Interviewer: The target is 4,4'-diaponeurosporenoate glycosyltransferase from Cryobacterium.

Target sequence: MTDRGSVDNVVVVVPARNEEELLPRCLAALTVAVGEVGGVAGQSPPVIDVVVVLDRCSDGTAEVAADWPAFGSISTTGGAVGVARRAGVRHLLPTSNLFTSTTWIATTDADSAVPPNWLTVQLAFARNSVDLVLGTVVPDDGLSDGGRERWDAQHRLVEGHAHVHGANLGVRADRYLQAGEFALVDGHEDVRLVSALRGLRVSEIRTELIPVLTSGRLTGRTPGGFAGYLRDQATEGGGHAPVRGPVTGSRRARPPVIEPARR

Starting minibinder sequence: MISLRELYEEVSKITGGDAEVNFDLYKRLAQHFPGKGEASDEEILEALKEIEDEEIREKILEAVKEVLEEEKKR

Computed backbone of the complex, before any changes:
């Protein structure tokens, strides 16, 4: 076992811009995912801090965030999702500890809902010396049938596609800093970070074990985000290629092997 | 030897919570002292000389020297 396995702190960053309707789903899902970490027997749980980054909200998003007082919130004026992600990480990292090799950064989006195993799976990989975890995203029922089919086909075409989603990304903090942090851009900040991490040759896992449910809305908040991706698919025409269904639709999340306590 | 966490917290009070200054301090401490909870005055001051932005570096060095001086009075 290498010293690079342990994780003592997790910082979770959630950029939000005018998501008063979907932020409750996001934060409820995060509450469950955080609670699952504390329920894993035989492992010392990390300290987990969550921050919602309010990016120039003009609706009730801030009031929604205040309904979850266990999670922090901060505001930014930059207007770019990369600015919001970087600000959230910079807000939490110094309050966690100085041992960045034992701190894990996880990001999701305010229009998204993480699965209950979201953090436990990432931590299992991190404890096996993985520095970067890239999960999948699955749209909710806002997509047309053709759009879902095209999305499924493109998600299974691994060559030529970067399956990098800021809504489902985890990275060890020391590598995050070595890579230069999230770029201060609106869109593609996640792809740029992953490209820099690959230049450092970090240990990377792409997994379908933790699919994040995200909005199928065609009117996105961020250029180049998931909504922008869906709009591009809807205008480009029909798909082809074999299709494997997304991992969503399970009646229940697959629990860890560890048995829960009775009652 | 001084606790690096304590140094960061005390310097942050002096800089008035300036996010850019405080994060540059945090990043330098985290990168130069991985897995360590404390360091000597000399090690800390040497690490901070590597901050590229001269204005930020001077602000941090001034605040750090103030904290280190206060610790000597204890």
């Amino acid at each position: 076992m290498t010293d690079r396995g342990s994780v003592d702190n997790v910082v979770v960053v959630v950029p939000a811009r005018n998501e008063e309707e979907l932020l409750p789903r996001c934060l409820a899902a995060l509450t469950v995912a955080v609670g699952e970490v504390g329920g894993v027997a035989g492992q010392s749980p990390p300290v987990i801090d969550v921050v919602v980054v309010l990016d120039r909200c003009s609706d009730g998003t801030a009031e929604v965030a205040a309904d979850w007082p266990a999670f922090g919130s901060i505001s930014t004026t930059g207007g770019a999702v990369g600015v919001a992600r970087r600000a959230g990480v910079r807000h939490l990292l110094p309050t966690s500890n100085l041992f960045t090799s034992t701190t894990w950064i996880a990001t999701t989006d305010a229009d998204s809902a993480v699965p209950p195993n979201w953090l436990t799976v990432q931590l299992a990989f991190a404890r096996n010396s993985v520095d970067l975890v890239l999960g999948t995203v699955v749209p909710d029922d806002g997509l047309s049938d053709g759009g879902r089919e095209r999305w499924d086909a493109q998600h299974r075409l691994v060559e030529g596609h970067a399956h990098v989603h800021g809504a489902n990304l985890g990275v060890r903090a020391d590598r995050y800093l070595q890579a230069g942090e999230f770029a201060l851009v609106d869109g593609h900040e996640d792809v740029r970070l992953v490209s820099a991490l690959r230049g450092l040759r970090v240990s990377e896992i792409r997994t379908e074990l933790i699919p994040v449910l995200t909005s199928g809305r065609l009117t996105g908040r961020t250029p180049g985000g998931f909504a922008g991706y869906l709009r591009d698919q809807a205008t480009e025409g029909g798909g082809h290629a074999p299709v494997r269904g997304p991992v969503t639709g399970s009646r229940r999340a697959r629990p860890p092997v560890i048995e829960p306590a009775r009652r | 030897m001084i606790s690096l966490r304590e140094l960061y917290e005390e310097v942050s009070k002096i800089t008035g919570g300036d996010a850019e200054v405080n994060f540059d301090l945090y990043k330098r401490l985290a990168q130069h002292f991985p897995g360590k909870g404390e360091a000597s005055d000399e090690e800390i001051l040497e690490a901070l000389k590597e901050i590229e932005d001269e204005e930020i570096r001077e602000k941090i060095l001034e605040a750090v020297k103030e904290v280190l001086e206060e610790e000597k009075k204890r």

Designer: All the structures and binding outcomes here are computed predictions rather than measurements.

Interviewer: What happens with F to E at position 23, in the binder's second helix?

Designer: The mutant is predicted to bind far more weakly, so the starting design remains the incumbent. Binder F23 rests against target R90, L93, P94 and L177, whereas with glutamate the binder cannot be placed reliably. A charged carboxylate is probably a poor replacement for an aromatic ring on this largely nonpolar patch.

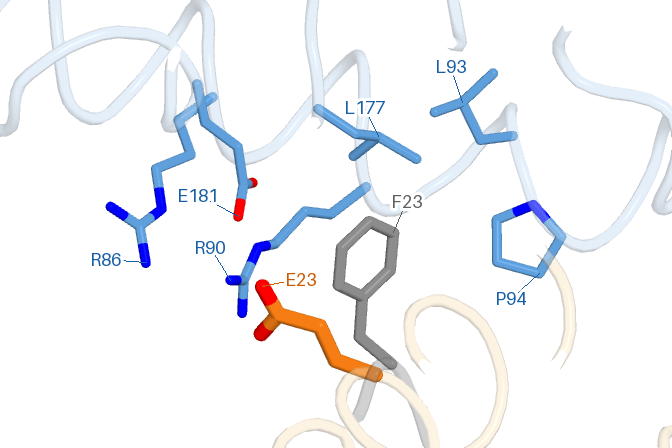
F to E at position 23, overlaid on the earlier pose, with the old side chain gray, the new one orange and target residues including R90, L93, P94 and L177 blue. Each close-up shows one of several predicted models, with close polar atoms joined by dashes; the description keeps to bonds found in a majority of the models.

Interviewer: And G to D at position 37, in a binder loop?

Designer: Predicted binding is stronger, and this mutant becomes the incumbent. Glycine and aspartate both only graze target F99, so the contacts do not explain the gain. Aspartate might help by making the loop less flexible.

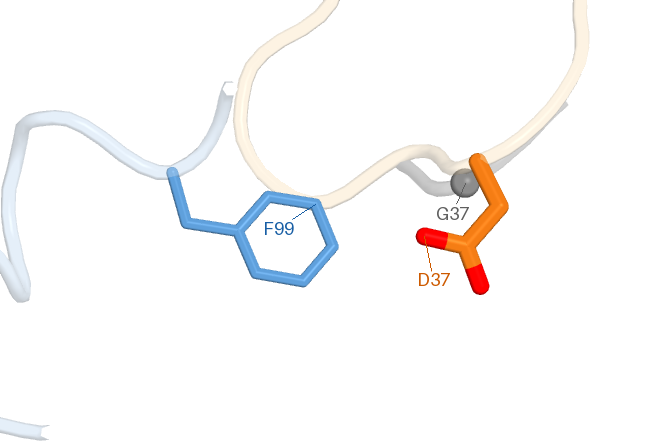
G to D at position 37, beside target F99.

Interviewer: How does F to S at position 23 fare?

Designer: It is far inferior by the score, and F23 stays. The ring's contacts with target R90, L93, P94 and L177 give way to an uncertain binding arrangement. Serine is small and uncharged, which suggests that losing the large hydrophobic side chain is damaging even without an added charge.

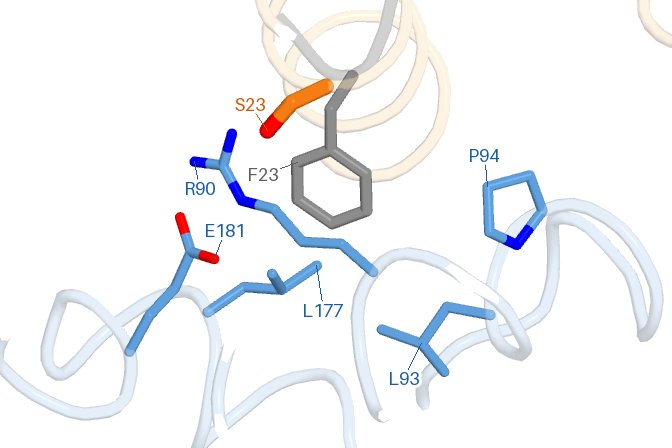
F to S at position 23, overlaid on the earlier pose, with target R90, L93, P94 and L177.

Interviewer: What about Y to M at position 26, in the second helix?

Designer: That is predicted to be strongly deleterious, and the incumbent stands. Binder Y26 hydrogen bonds to the backbone of target L93 and N97 and lies against L93, P94 and L98. The mutant yields no dependable pose. Methionine offers nonpolar bulk but lacks a side-chain hydrogen bond donor, which this exposed stretch of target backbone may need.

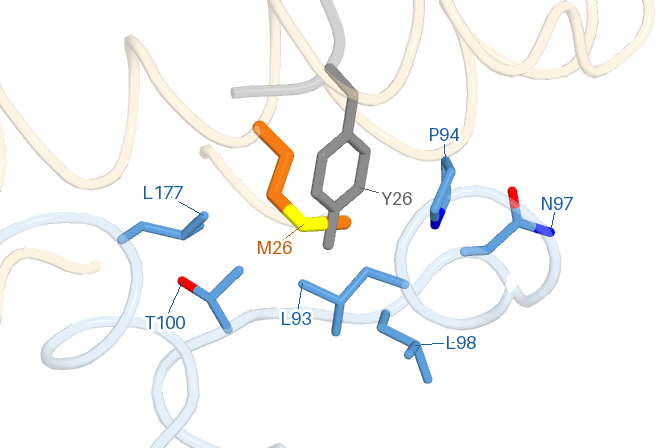
Y to M at position 26, with target L93, P94, N97 and L98.

Interviewer: A turn further along, what does A to L at position 30 do?

Designer: Predicted binding is much weaker, so alanine is kept. Binder A30 lightly brushes target L98 and T100, and with leucine the binder's placement becomes uncertain. There may be too little room for a larger, branched side chain where the helix approaches the target.

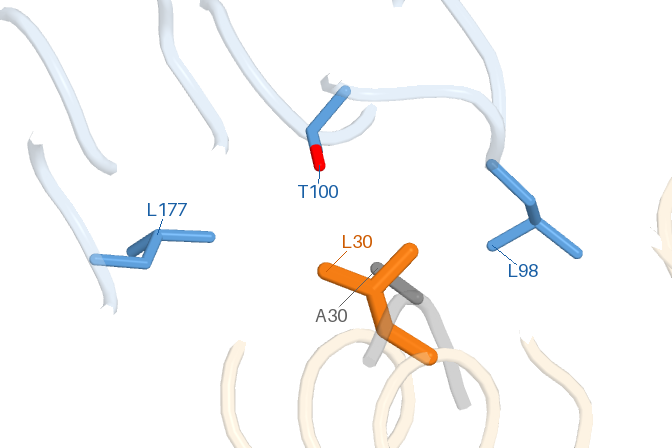
A to L at position 30, with target L98, T100 and L177.

Interviewer: And its neighbor, Q to K at position 31?

Designer: This mutant is predicted to bind more weakly and is set aside. Binder Q31 makes glancing contact with target L177 and Q178, while lysine finds no consistent partner. A neutral amide may suit this edge better than a positive charge, though such light contacts are thin evidence.

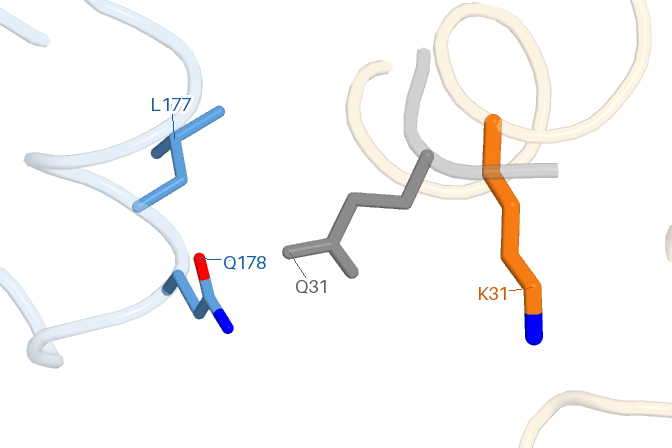
Q to K at position 31, with target L177 and Q178.

Interviewer: What comes of H to A at position 32?

Designer: The substitution is predicted to be beneficial, and it joins D37 in the incumbent. Neither histidine nor alanine has a lasting contact with the target, so the interface offers no explanation. Alanine favors helices and may stabilize this part of the binder's second helix.

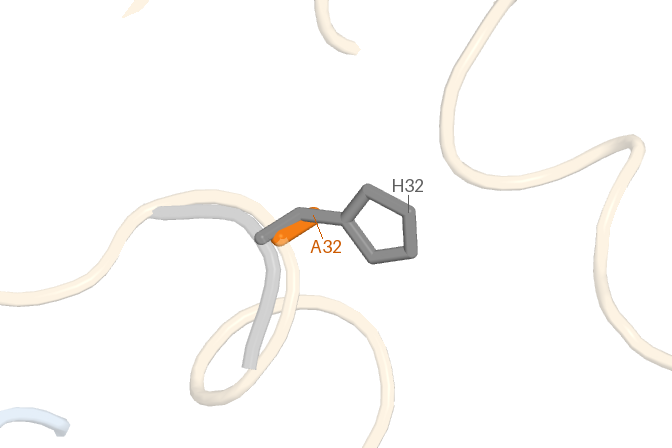
H to A at position 32, with no target residue near enough to be drawn.

Interviewer: How about F to K at position 23?

Designer: It is predicted to bind far more weakly, leaving the incumbent unchanged. Without the ring against target R90, L93, P94 and L177, no convincing complex emerges. Lysine has a long hydrocarbon stem, but a flexible chain with a charged tip apparently cannot replace a broad, flat hydrophobic surface.

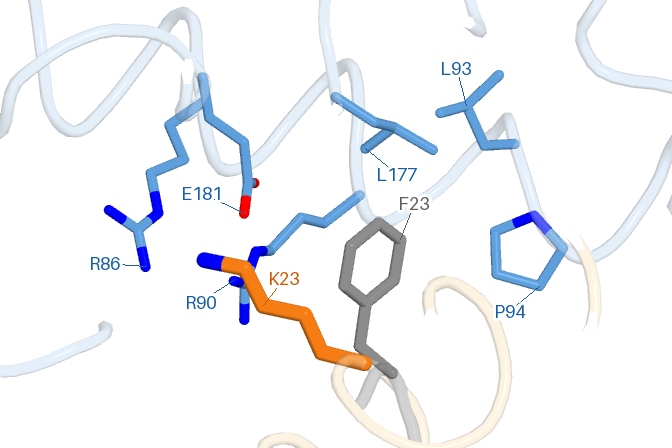
F to K at position 23, overlaid on the earlier pose, with target R90, L93, P94 and L177.

Interviewer: What is the prediction for Y to Q at position 26?

Designer: This mutant is predicted to bind more tightly and becomes the incumbent, keeping A32 and D37. Where tyrosine hydrogen bonds to the backbone of target L93 and N97, glutamine bonds to the backbone of target L98 and T100 and rests against T100. Its amide can both donate and accept hydrogen bonds, which plausibly suits this loop.

The binder also shifts. Its Y8 leaves target P94, while its R5 gains a salt bridge with target D8, contact with F99 and a hydrogen bond to T102. Part of the benefit may come from this new seating of the first helix.

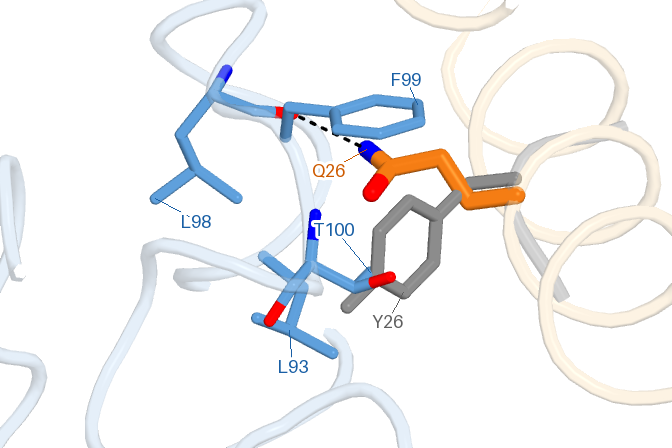
Y to Q at position 26, with the old binder overlaid on the new pose beside target L93, L98, F99 and T100.

Interviewer: On this background, what does F to K at position 23 do?

Designer: Predicted binding is again far weaker, and F23 is retained. In the incumbent, the ring sits against target R90, L93, L177 and E181. The mutant is modeled in a different pose, with K23 against target V47 and salt-bridged to D49. That pairing probably reflects the loss of the original anchor more than a useful alternative site.

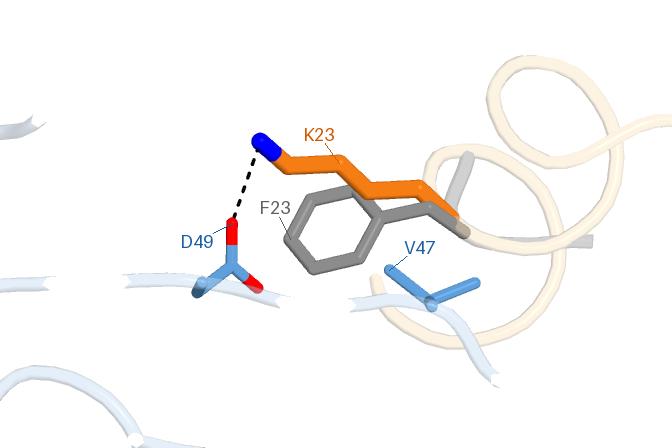
F to K at position 23, with the old binder overlaid on the new pose beside target V47 and D49.

Interviewer: In the first helix, what about S to H at position 12?

Designer: It is predicted to be roughly neutral, so the incumbent keeps serine. Binder S12 has no regular target partner, and histidine just reaches target P94. Elsewhere, binder Q26 gains contact with target L93 but loses its hydrogen bond to the T100 backbone, while binder Q31 gains one to the backbone of target L177. These changes may cancel out.

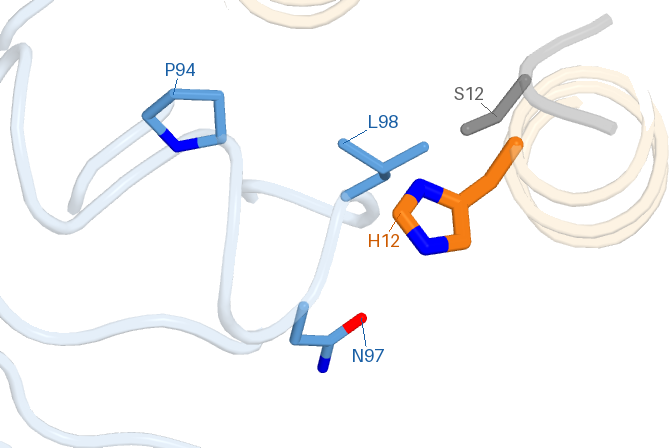
S to H at position 12, with target P94, N97 and L98.

Interviewer: And R to M at position 5, in the same helix?

Designer: That mutant is far inferior by the score and is dropped. Methionine preserves arginine's contact with target F99, but loses the salt bridge to D8 and the hydrogen bond to T102. Binder Q26 also loses its bond to the backbone of target T100. Nonpolar contact alone seems insufficient at position 5.

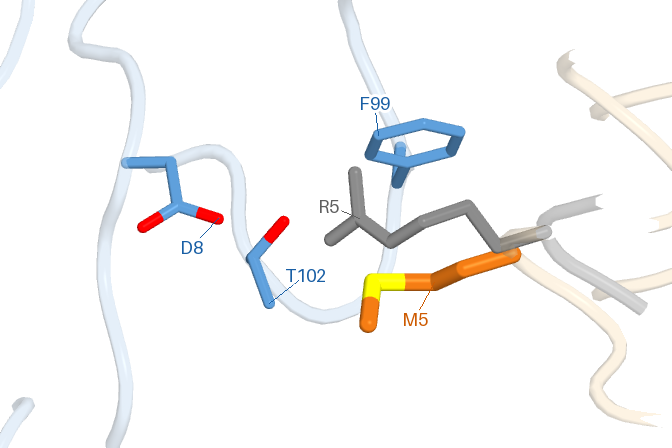
R to M at position 5, with target D8, F99 and T102.

Interviewer: How does R to V at position 5 compare with the incumbent?

Designer: It is predicted to bind much more weakly, so arginine stays. Valine still meets target F99 but has no polar group for D8 or T102. New contacts from binder Y8 to target L98 and from binder Q26 to target L93 apparently cannot compensate, and Q26 again loses its bond to the target's T100 backbone.

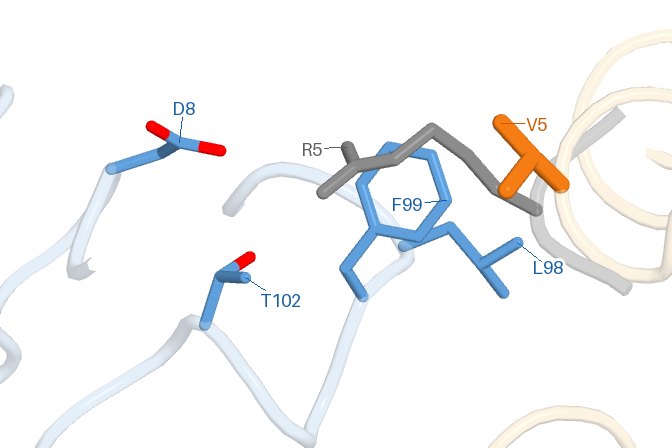
R to V at position 5, with target D8, L98, F99 and T102.

Interviewer: What about R to F at position 5?

Designer: This is predicted to be strongly deleterious too, and is not carried forward. The ring lies against target F99 without replacing the bonds to D8 and T102, and binder Q26 trades its hydrogen bond to target T100 for contact with L93. Flexible, branched and aromatic replacements all retain the F99 contact, which points to arginine's charged, hydrogen-bonding tip as the missing piece.

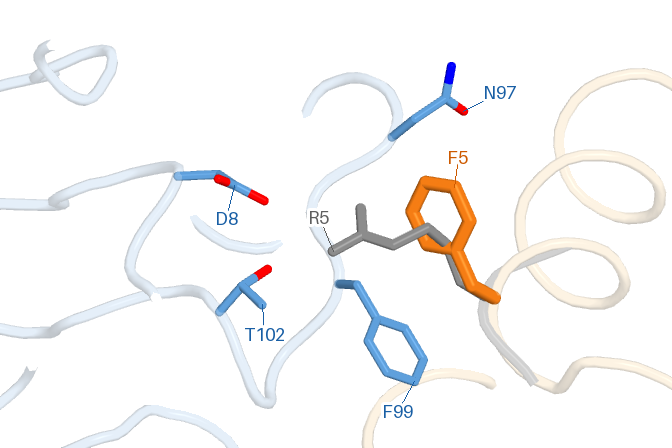
R to F at position 5, with target D8, N97, F99 and T102.

Interviewer: With Q26 in the binder, how does F to S at position 23 fare?

Designer: Predicted binding is far weaker, and the incumbent holds. F23 spans target R90, L93, L177 and E181, while the serine mutant has no trustworthy placement. The interactions available to binder R5 do not appear to make the ring dispensable.

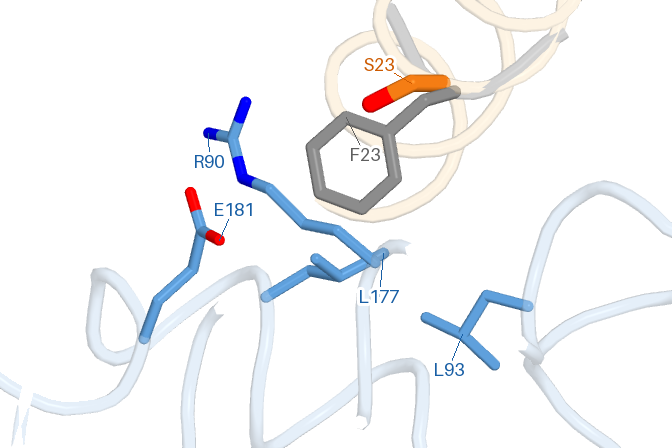
F to S at position 23, overlaid on the incumbent's pose, with target R90, L93, L177 and E181.

Interviewer: What follows from K to A at position 27, in the second helix?

Designer: The mutant is predicted to bind more weakly, so lysine remains. Binder K27 lies against target L177 and forms a salt bridge with E181, although it is also near the positive charge of target R90. Alanine keeps only the L177 contact. The salt bridge seems to be worth more than relief from that repulsion.

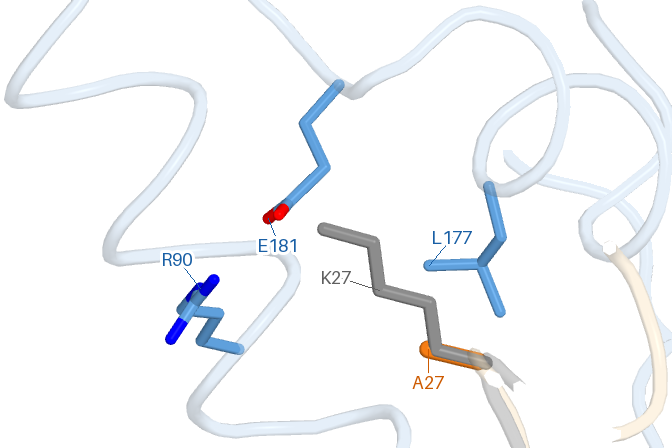
K to A at position 27, with target R90, L177 and E181.

Interviewer: And N to L at position 22, also in that helix?

Designer: It is far inferior by the score, and asparagine is kept. Binder N22 rests on target P94, whereas leucine has no sustained target contact and the binder shifts. Binder K27 gains close contact with target E181, but binder R5 loses its bonds to target D8 and T102, and binder Y8 leaves target F99. The compact, polar asparagine may support the orientation that lets the first helix engage.

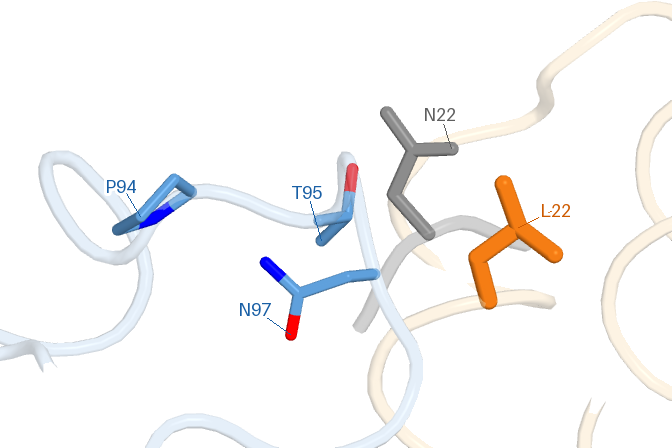
N to L at position 22, with target P94, T95 and N97.

Interviewer: What does Q to K at position 26 do?

Designer: Predicted binding is much weaker, so glutamine stays. Lysine still lies against target T100, but its hydrogen bonds go to the backbone of L93 and L98 instead of L98 and T100. Binder R5 also loses its bond to target T102. Lysine is charged and can only donate hydrogen bonds, so the site may prefer a neutral group that can also accept them, as in glutamine or tyrosine.

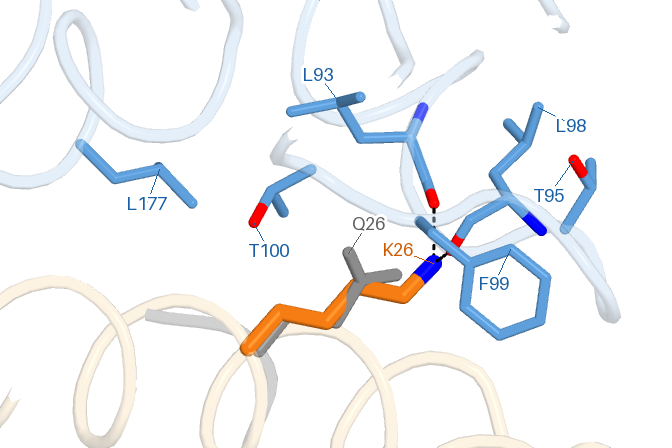
Q to K at position 26, with target L93, L98, F99 and T100.

Interviewer: Which design ranks best overall?

Designer: It is the one combining Y to Q at position 26, H to A at position 32 and G to D at position 37. It is predicted to bind far more tightly than the start, and its interface is modeled with confidence.

Final sequence: MISLRELYEEVSKITGGDAEVNFDLQKRLAQAFPGKDEASDEEILEALKEIEDEEIREKILEAVKEVLEEEKKR

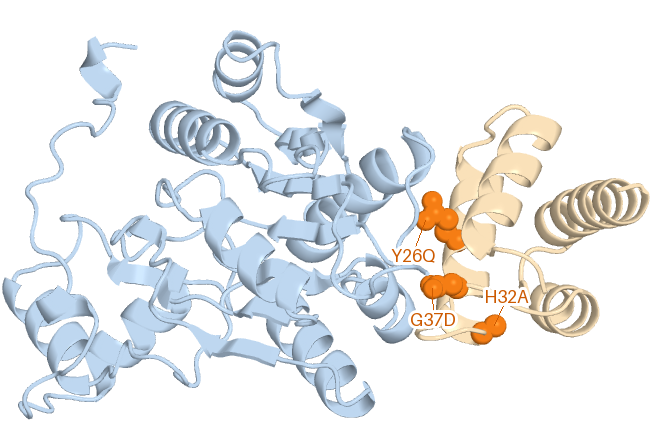
The whole final complex, with the target pale blue, the binder pale orange and the side chains that differ from the start as orange spheres.

Interviewer: So what does this target want from a binder?

Designer: The predictions favor a hydrophobic anchor flanked by specific polar interactions. Binder F23 supplies the anchor, an aromatic ring against target R90, L93, L177 and E181. At position 26 they favor a neutral hydrogen-bonding side chain, with glutamine, which reaches the backbone of target L98 and T100, ahead of tyrosine. At position 5 they favor arginine, which engages target D8, F99 and T102 together, and at position 27 a lysine paired with target E181.

Around these, binder A19 and N22 cover target P94, and binder Y8 meets target F99. The small binder residue A30 fits against target D174 and hydrogen bonds through its backbone to Q178. Binder A32 and D37 are also favored, despite little or no target contact.

The predictions argue most strongly against small polar or charged residues at position 23, nonpolar replacements at position 5, methionine or lysine at position 26, and leucine at position 22 or 30. Alanine at position 27 and lysine at position 31 carry smaller but clear predicted costs.